The target was an antibiotic biosynthesis monooxygenase from the Terrabacteria group. Its site comprised a helical stretch, a loop containing prolines, and the strand that follows.

Target sequence: MVIEIAVITIVPGQEKDFEVAFEKARAYLAASPGCLSYQLTRCIEHPTRYVLRNEWATLADHTEVFRGSDAYQAYRDLVYPYYGAPPDVLHYHDVG

The binder was an antibody Fv, with its heavy chain (HC) and light chain (LC) each numbered sequentially.

Starting design: VH: EVQLVESGGGLVQPGGSLRLSCAASGLTLSKYYMRWVRQAPGKGLEWVSLITKTGKTFYADSVKGRFIISRHNSKNILYLQMNSLRAEDTAVYFCARDGKRGYLDVWGQGTAVTVSA VL: DIQLTQSPSFLSASVGDRVTITCRASQGIIYDLAWYQQKPGRAPKLLIYAADKLQSGVPSRFSGSGSGTVFTLTISSLQPEDFATYYCQQYYGLKITFGQGTKLEIK

Co-folded model of the target and the binder:
Amino acid sequence: MVIEIAVITIVPGQEKDFEVAFEKARAYLAASPGCLSYQLTRCIEHPTRYVLRNEWATLADHTEVFRGSDAYQAYRDLVYPYYGAPPDVLHYHDVG
Amino acid sequence: EVQLVESGGGLVQPGGSLRLSCAASGLTLSKYYMRWVRQAPGKGLEWVSLITKTGKTFYADSVKGRFIISRHNSKNILYLQMNSLRAEDTAVYFCARDGKRGYLDVWGQGTAVTVSA
Amino acid sequence: DIQLTQSPSFLSASVGDRVTITCRASQGIIYDLAWYQQKPGRAPKLLIYAADKLQSGVPSRFSGSGSGTVFTLTISSLQPEDFATYYCQQYYGLKITFGQGTKLEIK
Repeated sequence: MVIEIAVITIVPGQEKDFEVAFEKARAYLAASPGCLSYQLTRCIEHPTRYVLRNEWATLADHTEVFRGSDAYQAYRDLVYPYYGAPPDVLHYHDVG
Repeated sequence: EVQLVESGGGLVQPGGSLRLSCAASGLTLSKYYMRWVRQAPGKGLEWVSLITKTGKTFYADSVKGRFIISRHNSKNILYLQMNSLRAEDTAVYFCARDGKRGYLDVWGQGTAVTVSA
Repeated sequence: DIQLTQSPSFLSASVGDRVTITCRASQGIIYDLAWYQQKPGRAPKLLIYAADKLQSGVPSRFSGSGSGTVFTLTISSLQPEDFATYYCQQYYGLKITFGQGTKLEIK
């Protein structure tokens, strides 16, 4: 199991519209092979900053299977218009 | 055989307009994300525009508001309408097929656009 | 936007040489990097996608490696037809970008 942390910066003023778009887009994450969980959070200190925390059975389930799928293209088309910058995405192991 | 053939390039004055066409054979354009990429003389490659399978459009900041990508599905032709042309728009324009993930696996041979007084 | 910087910008080499071209991204792009070859007056040709996957019909002397922010294209034994300009390209998001290019010339 690996943890994906995506730091997302939203165009100022588009936060609510992004959250609405994510409600539609999350179905593609939920249906993706190896996606174990997902959670979108909004930063209190910087309201245009979000973190998407996903859990994947393997790294490849995210980086190859999901990102190489039609589902990813649909997901990206829904949410990407709201991004003020490319998201910063890293993967982590649980260390306990 | 999969082919993309661009046409419609030429000489145009600043402020003018030009429409580029990209005729596809051996593939159905509406099944793919399609892109325009340009290359100024002696320079590198610059992405211009994208049309998705569902018809959503995206543009580089340098052309946003001036260029319009579109597709005629039954004719299998991709278009780039270029308005308010500037000298810096001078380039060879390529249409290209997005290989599902964003890499460009089929390219046309390009059509040249020159913007000068 | 994600900037890609290639090094070197210019490379002079002999037939049979092993050459390596580096592409550095301004942020992590996982494996979403492609390499292209372009000869004068021609359209670019896809060589490598997903950082290390060889496109069909591309000779096996071409290989790619890397992840995150640093990527390489290697030609293991340079052939006369390999003298061209090479570009890296990221496709991490919908707004793709290209490196500035590396011109490979005969020594």

Nothing was measured in a laboratory: all structures and outcomes were computed.

Binder residues are marked HC or LC, and the rest are the target's. At the start, HC Tyr33 hydrogen-bonded to Asp77 and LC Asp32 formed a salt bridge with Arg67, while LC Tyr92 lay against Pro87 and Val89. Each variant was compared with the reference, the best design up to that point.

## Variant 1: HC 58

Changing HC phenylalanine 58 to lysine raised predicted binding. In CDR-H2, the ring had simply rested on Pro81. Lysine kept that contact and added hydrogen bonds to the backbone of Pro81 and Tyr83, probably benefiting from a hydrocarbon stem that can pack and an amine that can reach carbonyls. Nearby, HC Lys53 gained a salt bridge with Asp77, and HC Lys56 settled against Pro81 and Tyr82. This became the reference.

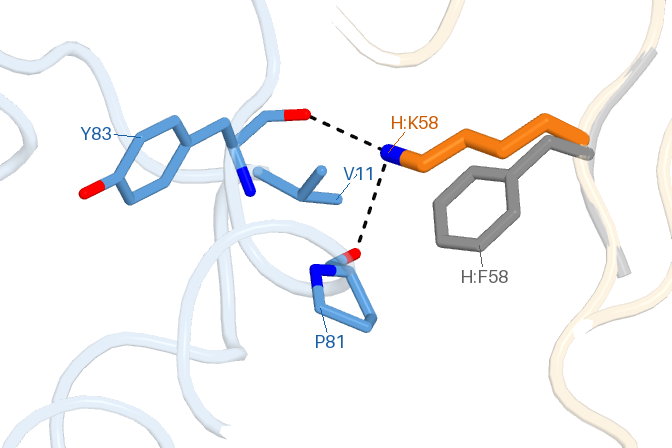
HC phenylalanine 58 (gray, overlaid on the new pose) to lysine (orange), with target Val11, Pro81 and Tyr83 in blue. In every panel, a dashed line is a polar contact in that particular model; some don't hold up in repeat predictions, and the text doesn't count them.

## Variant 2: LC 92 and 94

With LC tyrosine 92 to tryptophan and LC leucine 94 to threonine, the complex was predicted to be far less stable. In CDR-L3, the tyrosine had covered Pro87 and Val89, and the leucine Tyr80 and Pro81. The variant could not be placed reliably, so contacts could not explain the loss, and both edits were dropped.

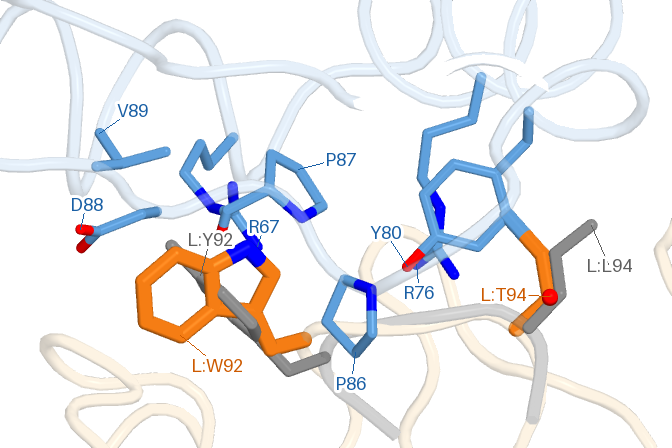
LC tyrosine 92 to tryptophan and leucine 94 to threonine, with target Tyr80, Pro87 and Val89.

## Variant 3: HC 56

Edited from HC lysine 56 to aspartate, the binder was expected to bind far less strongly. Lysine had reached Pro81 and Tyr82, whereas aspartate found no lasting contact. Its short reach, and perhaps a negative charge in the neighbourhood of Asp77, could account for this. The lysine stayed.

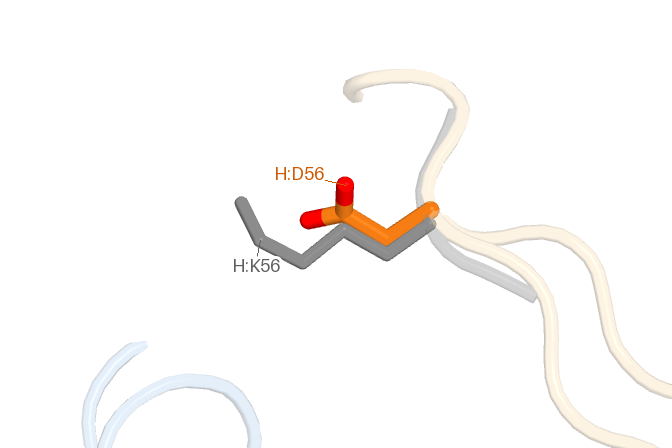
HC lysine 56 to aspartate, with the old binder overlaid on the new pose and no target residue near enough to draw.

## Variant 4: HC 101 and LC 95

HC arginine 101 to asparagine, together with LC lysine 95 to phenylalanine, outperformed the reference in the prediction. The arginine, in CDR-H3, had hydrogen-bonded to the backbone of Arg67 and Gly68. Asparagine instead lay against Tyr72 and Arg76, bonding to the latter through its own backbone. In CDR-L3, a lysine without a steady partner gave way to a ring over Gly84 and Ala85, small residues that leave room for a flat side chain. A backbone hydrogen bond to Arg76 also passed from LC Tyr92 to LC Gly93. Both edits were carried forward, though their contributions could not be separated.

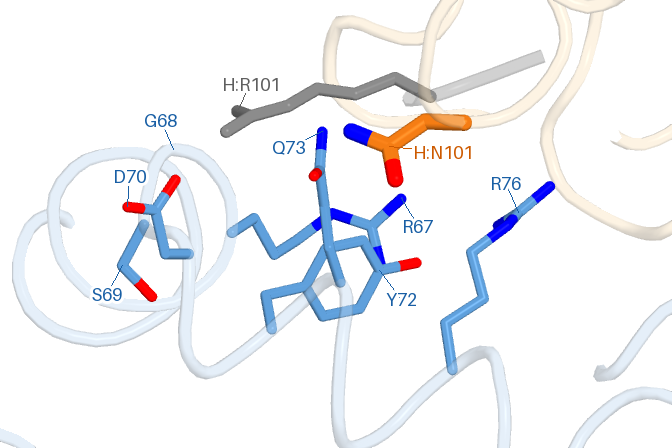
HC arginine 101 to asparagine, with target Arg67, Gly68, Tyr72 and Arg76.

## Variant 5: HC 33

The HC tyrosine 33 to tryptophan variant was predicted to bind far less avidly than the reference. This CDR-H1 position kept its hydrogen bond to Asp77 and now pressed against Arg76 and Asp77. Arg76 gained a salt bridge with HC Asp98 but lost its bonds to the backbone of LC Tyr91 and LC Gly93. The larger ring may have disturbed how Arg76 met the light chain, and it was not kept.

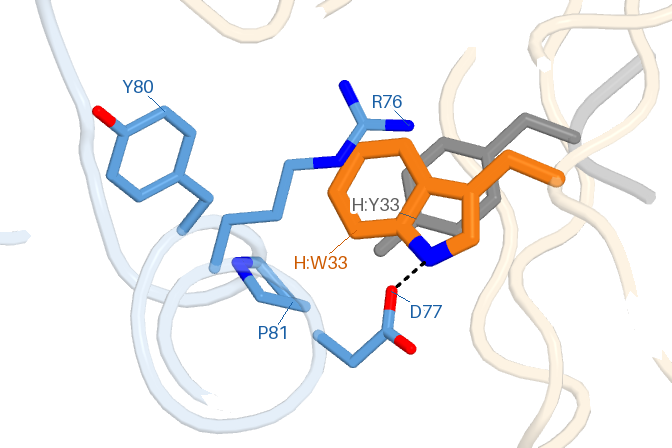
HC tyrosine 33 to tryptophan, with target Arg76, Asp77, Tyr80 and Pro81.

## Variant 6: HC 56 and 101

Combining HC lysine 56 to arginine with HC asparagine 101 to glycine lowered modelled binding. Arginine preserved the contacts with Pro81 and Tyr82 and added a hydrogen bond to Gln14. Glycine only grazed Gln73 and Arg76, and LC Gly93 lost its bond to Arg76. Poorer support for Arg76 was a plausible cause, but neither edit was tested alone, and neither was retained.

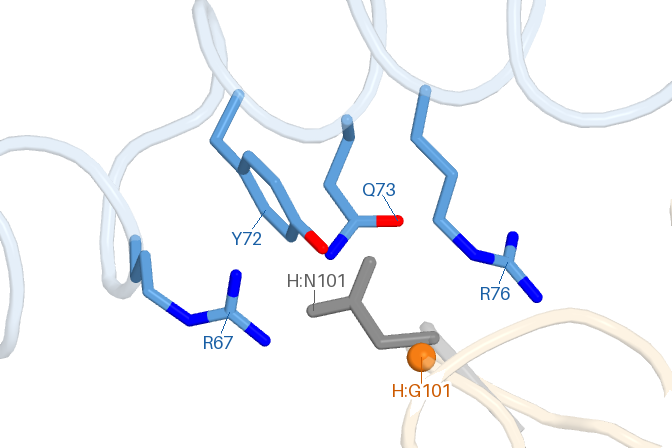
HC asparagine 101 to glycine, with target Tyr72, Gln73 and Arg76.

## Variant 7: HC 101

With HC asparagine 101 to leucine, the computed complex was far less stable. Leucine made the same contacts with Tyr72 and Arg76, so these did not explain the drop. A polar side chain may suit these surroundings better than a greasy one of similar size. Asparagine remained.

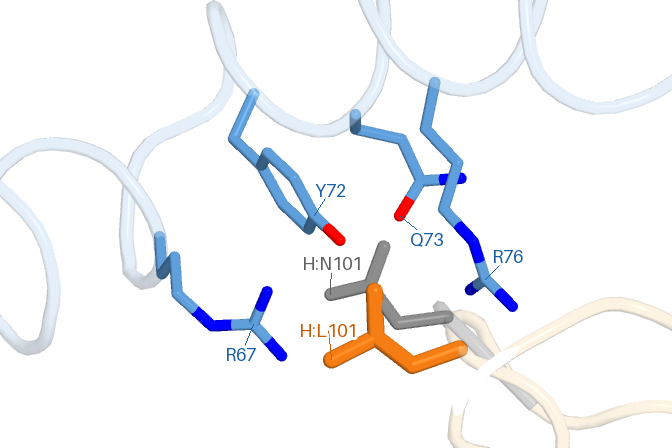
HC asparagine 101 to leucine, with target Tyr72, Gln73 and Arg76.

## Variant 8: LC 95

After the edit of LC phenylalanine 95 to tryptophan, the binder was expected to bind less strongly. The bigger ring extended beyond Gly84 and Ala85 to Tyr83 and Pro86. However, HC Lys58 no longer rested on Pro81, and LC Gln27 lost its hydrogen bond to the Pro87 backbone. Wider coverage apparently came at the expense of other contacts, and the reference stood.

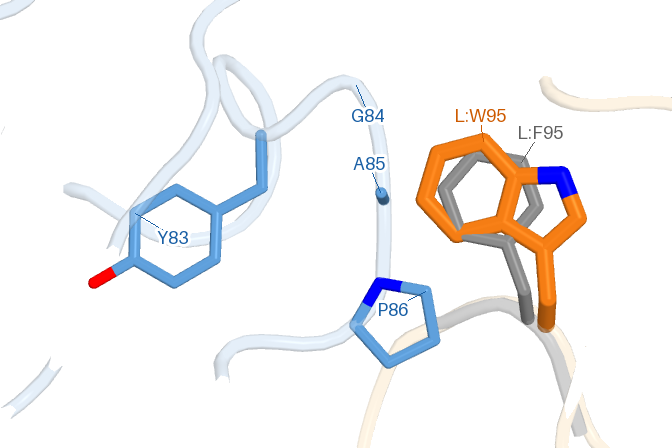
LC phenylalanine 95 to tryptophan, with target Tyr83, Gly84, Ala85 and Pro86.

## Variant 9: HC 56

HC lysine 56 to glutamate underperformed the reference in the prediction and was set aside. Glutamate still reached Pro81 but gave up Tyr82, and LC Tyr91 lost its backbone bond to Arg76. The penalty was milder than aspartate's, albeit against a different reference, suggesting that length helped here while negative charge did not.

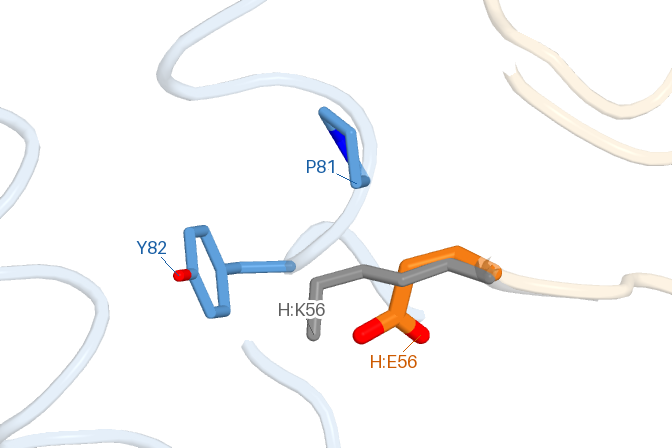
HC lysine 56 to glutamate, with target Pro81 and Tyr82.

## Variant 10: LC 91

The LC tyrosine 91 to leucine variant was predicted to bind less avidly. The tyrosine's backbone had hydrogen-bonded to Arg76, which leucine scarcely met. HC Asn101 traded its bond to Arg76 for one to Gln73, while LC Ile2 and LC Gln27 lost contacts with Pro86 and Pro87, respectively. Such scattered changes suggested that the ring helped shape CDR-L3 and its surroundings. Tyrosine was kept.

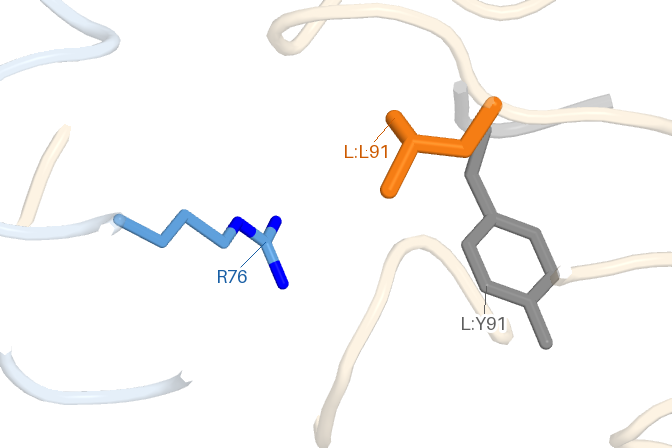
LC tyrosine 91 to leucine, with target Arg76.

## Variant 11: HC 100 and LC 94

Pairing HC lysine 100 to arginine with LC leucine 94 to phenylalanine sharply reduced predicted binding. The CDR-H3 lysine had only brushed Gln73, whereas the leucine had sat against Tyr80 and Pro81. No trustworthy arrangement emerged for the variant, leaving the cause unresolved and the reference unchanged.

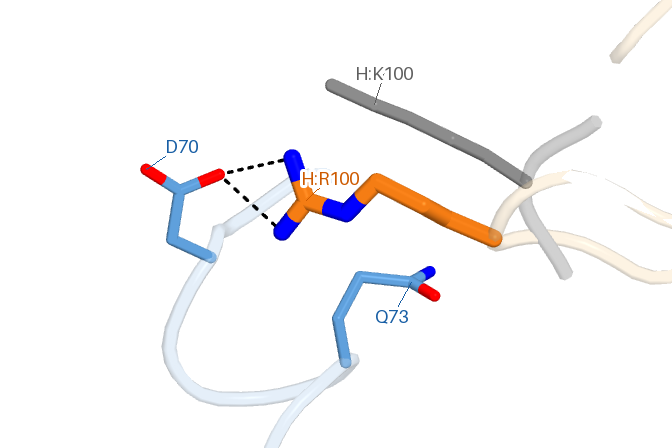
HC lysine 100 to arginine, with target Asp70 and Gln73.

## Variant 12: LC 91 and 94

With LC tyrosine 91 to phenylalanine and LC leucine 94 to phenylalanine, the modelled complex was far less stable. Its geometry was too uncertain to show what became of the contacts with Arg76, Tyr80 and Pro81. The edit shared with the previous variant cast suspicion on LC Phe94 without isolating it. Both edits were discarded.

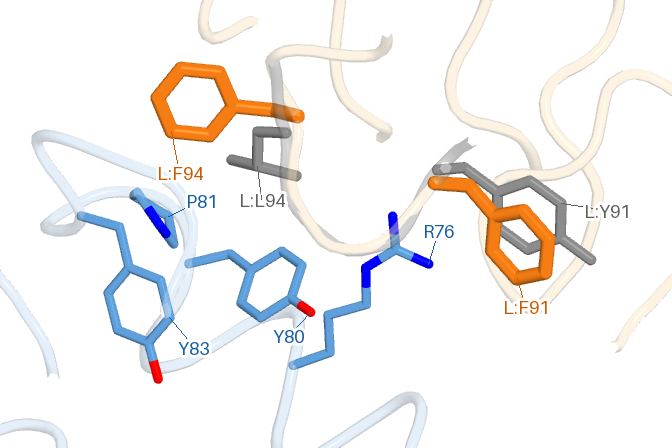
LC tyrosine 91 and leucine 94, each to phenylalanine, with target Arg76, Tyr80, Pro81 and Tyr83.

## Variant 13: LC 92

Edited from LC tyrosine 92 to isoleucine, the binder was expected to bind far more strongly. Isoleucine touched Pro87 and Val89, just as tyrosine had. LC Ile30 now also reached Val89, and HC Asn101 gained a hydrogen bond to Gln73. A compact, branched side chain probably fitted this nonpolar patch better and left room for its neighbour. LC Tyr91 lost its backbone bond to Arg76, so that bond appeared dispensable. This became the reference.

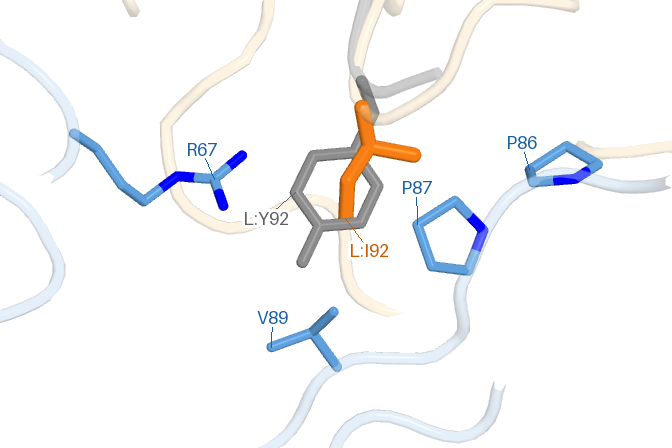
LC tyrosine 92 to isoleucine, with target Arg67, Pro86, Pro87 and Val89.

## Variant 14: HC 33 and LC 94

HC tyrosine 33 to arginine, with LC leucine 94 to tyrosine, fell far below the reference in the prediction. Arginine replaced a hydrogen bond and packing against Asp77 with a salt bridge, and HC Lys53 stopped packing there. LC Tyr94 still met Tyr80 and Pro81. Lost packing or added bulk might have been responsible, but the contacts did not settle which. Neither edit went forward.

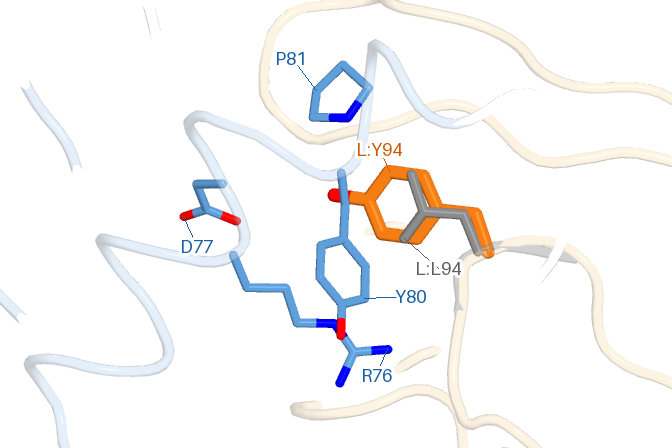
LC leucine 94 to tyrosine, with target Arg76, Asp77, Tyr80 and Pro81.

## Variant 15: LC 95

The LC phenylalanine 95 to tyrosine variant was predicted to bind about as well as the reference. Both rings lay across Gly84, Ala85 and Pro86, and the added hydroxyl made no new bond to the target. Phenylalanine was retained.

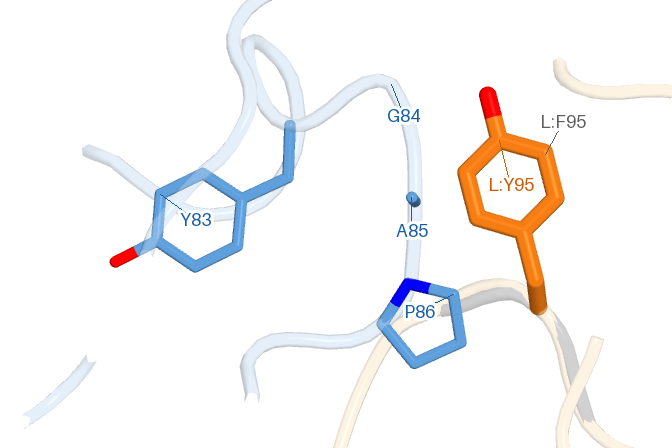
LC phenylalanine 95 to tyrosine, with target Tyr83, Gly84, Ala85 and Pro86.

## The resulting design

Variant 13 was the best overall, with predicted binding far above the start. It carried HC phenylalanine 58 to lysine, HC arginine 101 to asparagine, LC tyrosine 92 to isoleucine and LC lysine 95 to phenylalanine.

Final design: VH: EVQLVESGGGLVQPGGSLRLSCAASGLTLSKYYMRWVRQAPGKGLEWVSLITKTGKTKYADSVKGRFIISRHNSKNILYLQMNSLRAEDTAVYFCARDGKNGYLDVWGQGTAVTVSA VL: DIQLTQSPSFLSASVGDRVTITCRASQGIIYDLAWYQQKPGRAPKLLIYAADKLQSGVPSRFSGSGSGTVFTLTISSLQPEDFATYYCQQYIGLFITFGQGTKLEIK

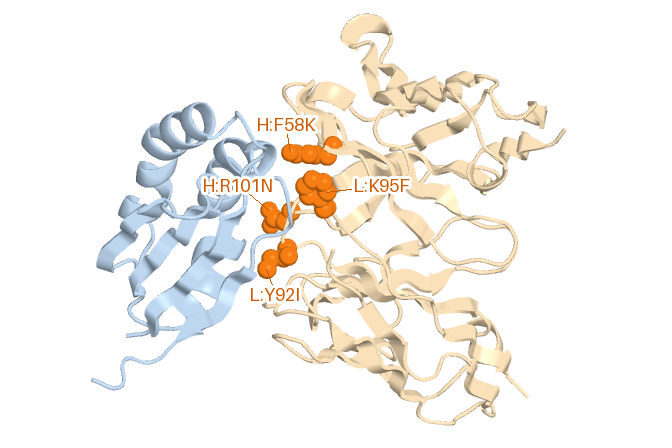
The final complex, with the target pale blue, the binder pale orange and side chains changed from the start as orange spheres.

Along the target's stretch from Tyr80 to Val89, the predictions favored closely fitted nonpolar side chains: LC Ile92 on Pro87 and Val89, LC Leu94 on Tyr80 and Pro81, and phenylalanine or tyrosine at LC 95 over Gly84 to Pro86. Around Pro81 they favored long, positive side chains, with HC Lys56 packing and HC Lys58 also bonding to the target backbone.

On the helical face they favored polar partners: HC Tyr33 for Asp77, HC Asn101 for Gln73, and the backbones of HC Asn101 and LC Gly93 for Arg76. Salt bridges from HC Lys53 to Asp77 and LC Asp32 to Arg67 were present but never tested directly.

The predictions argued against acids at HC 56, tryptophan at HC 33 or LC 95, and leucine at HC 101 or LC 91. Every replacement of LC Leu94 also fared badly, though always alongside another edit. A larger side chain that touched more of the target could still lower predicted binding when contacts elsewhere gave way.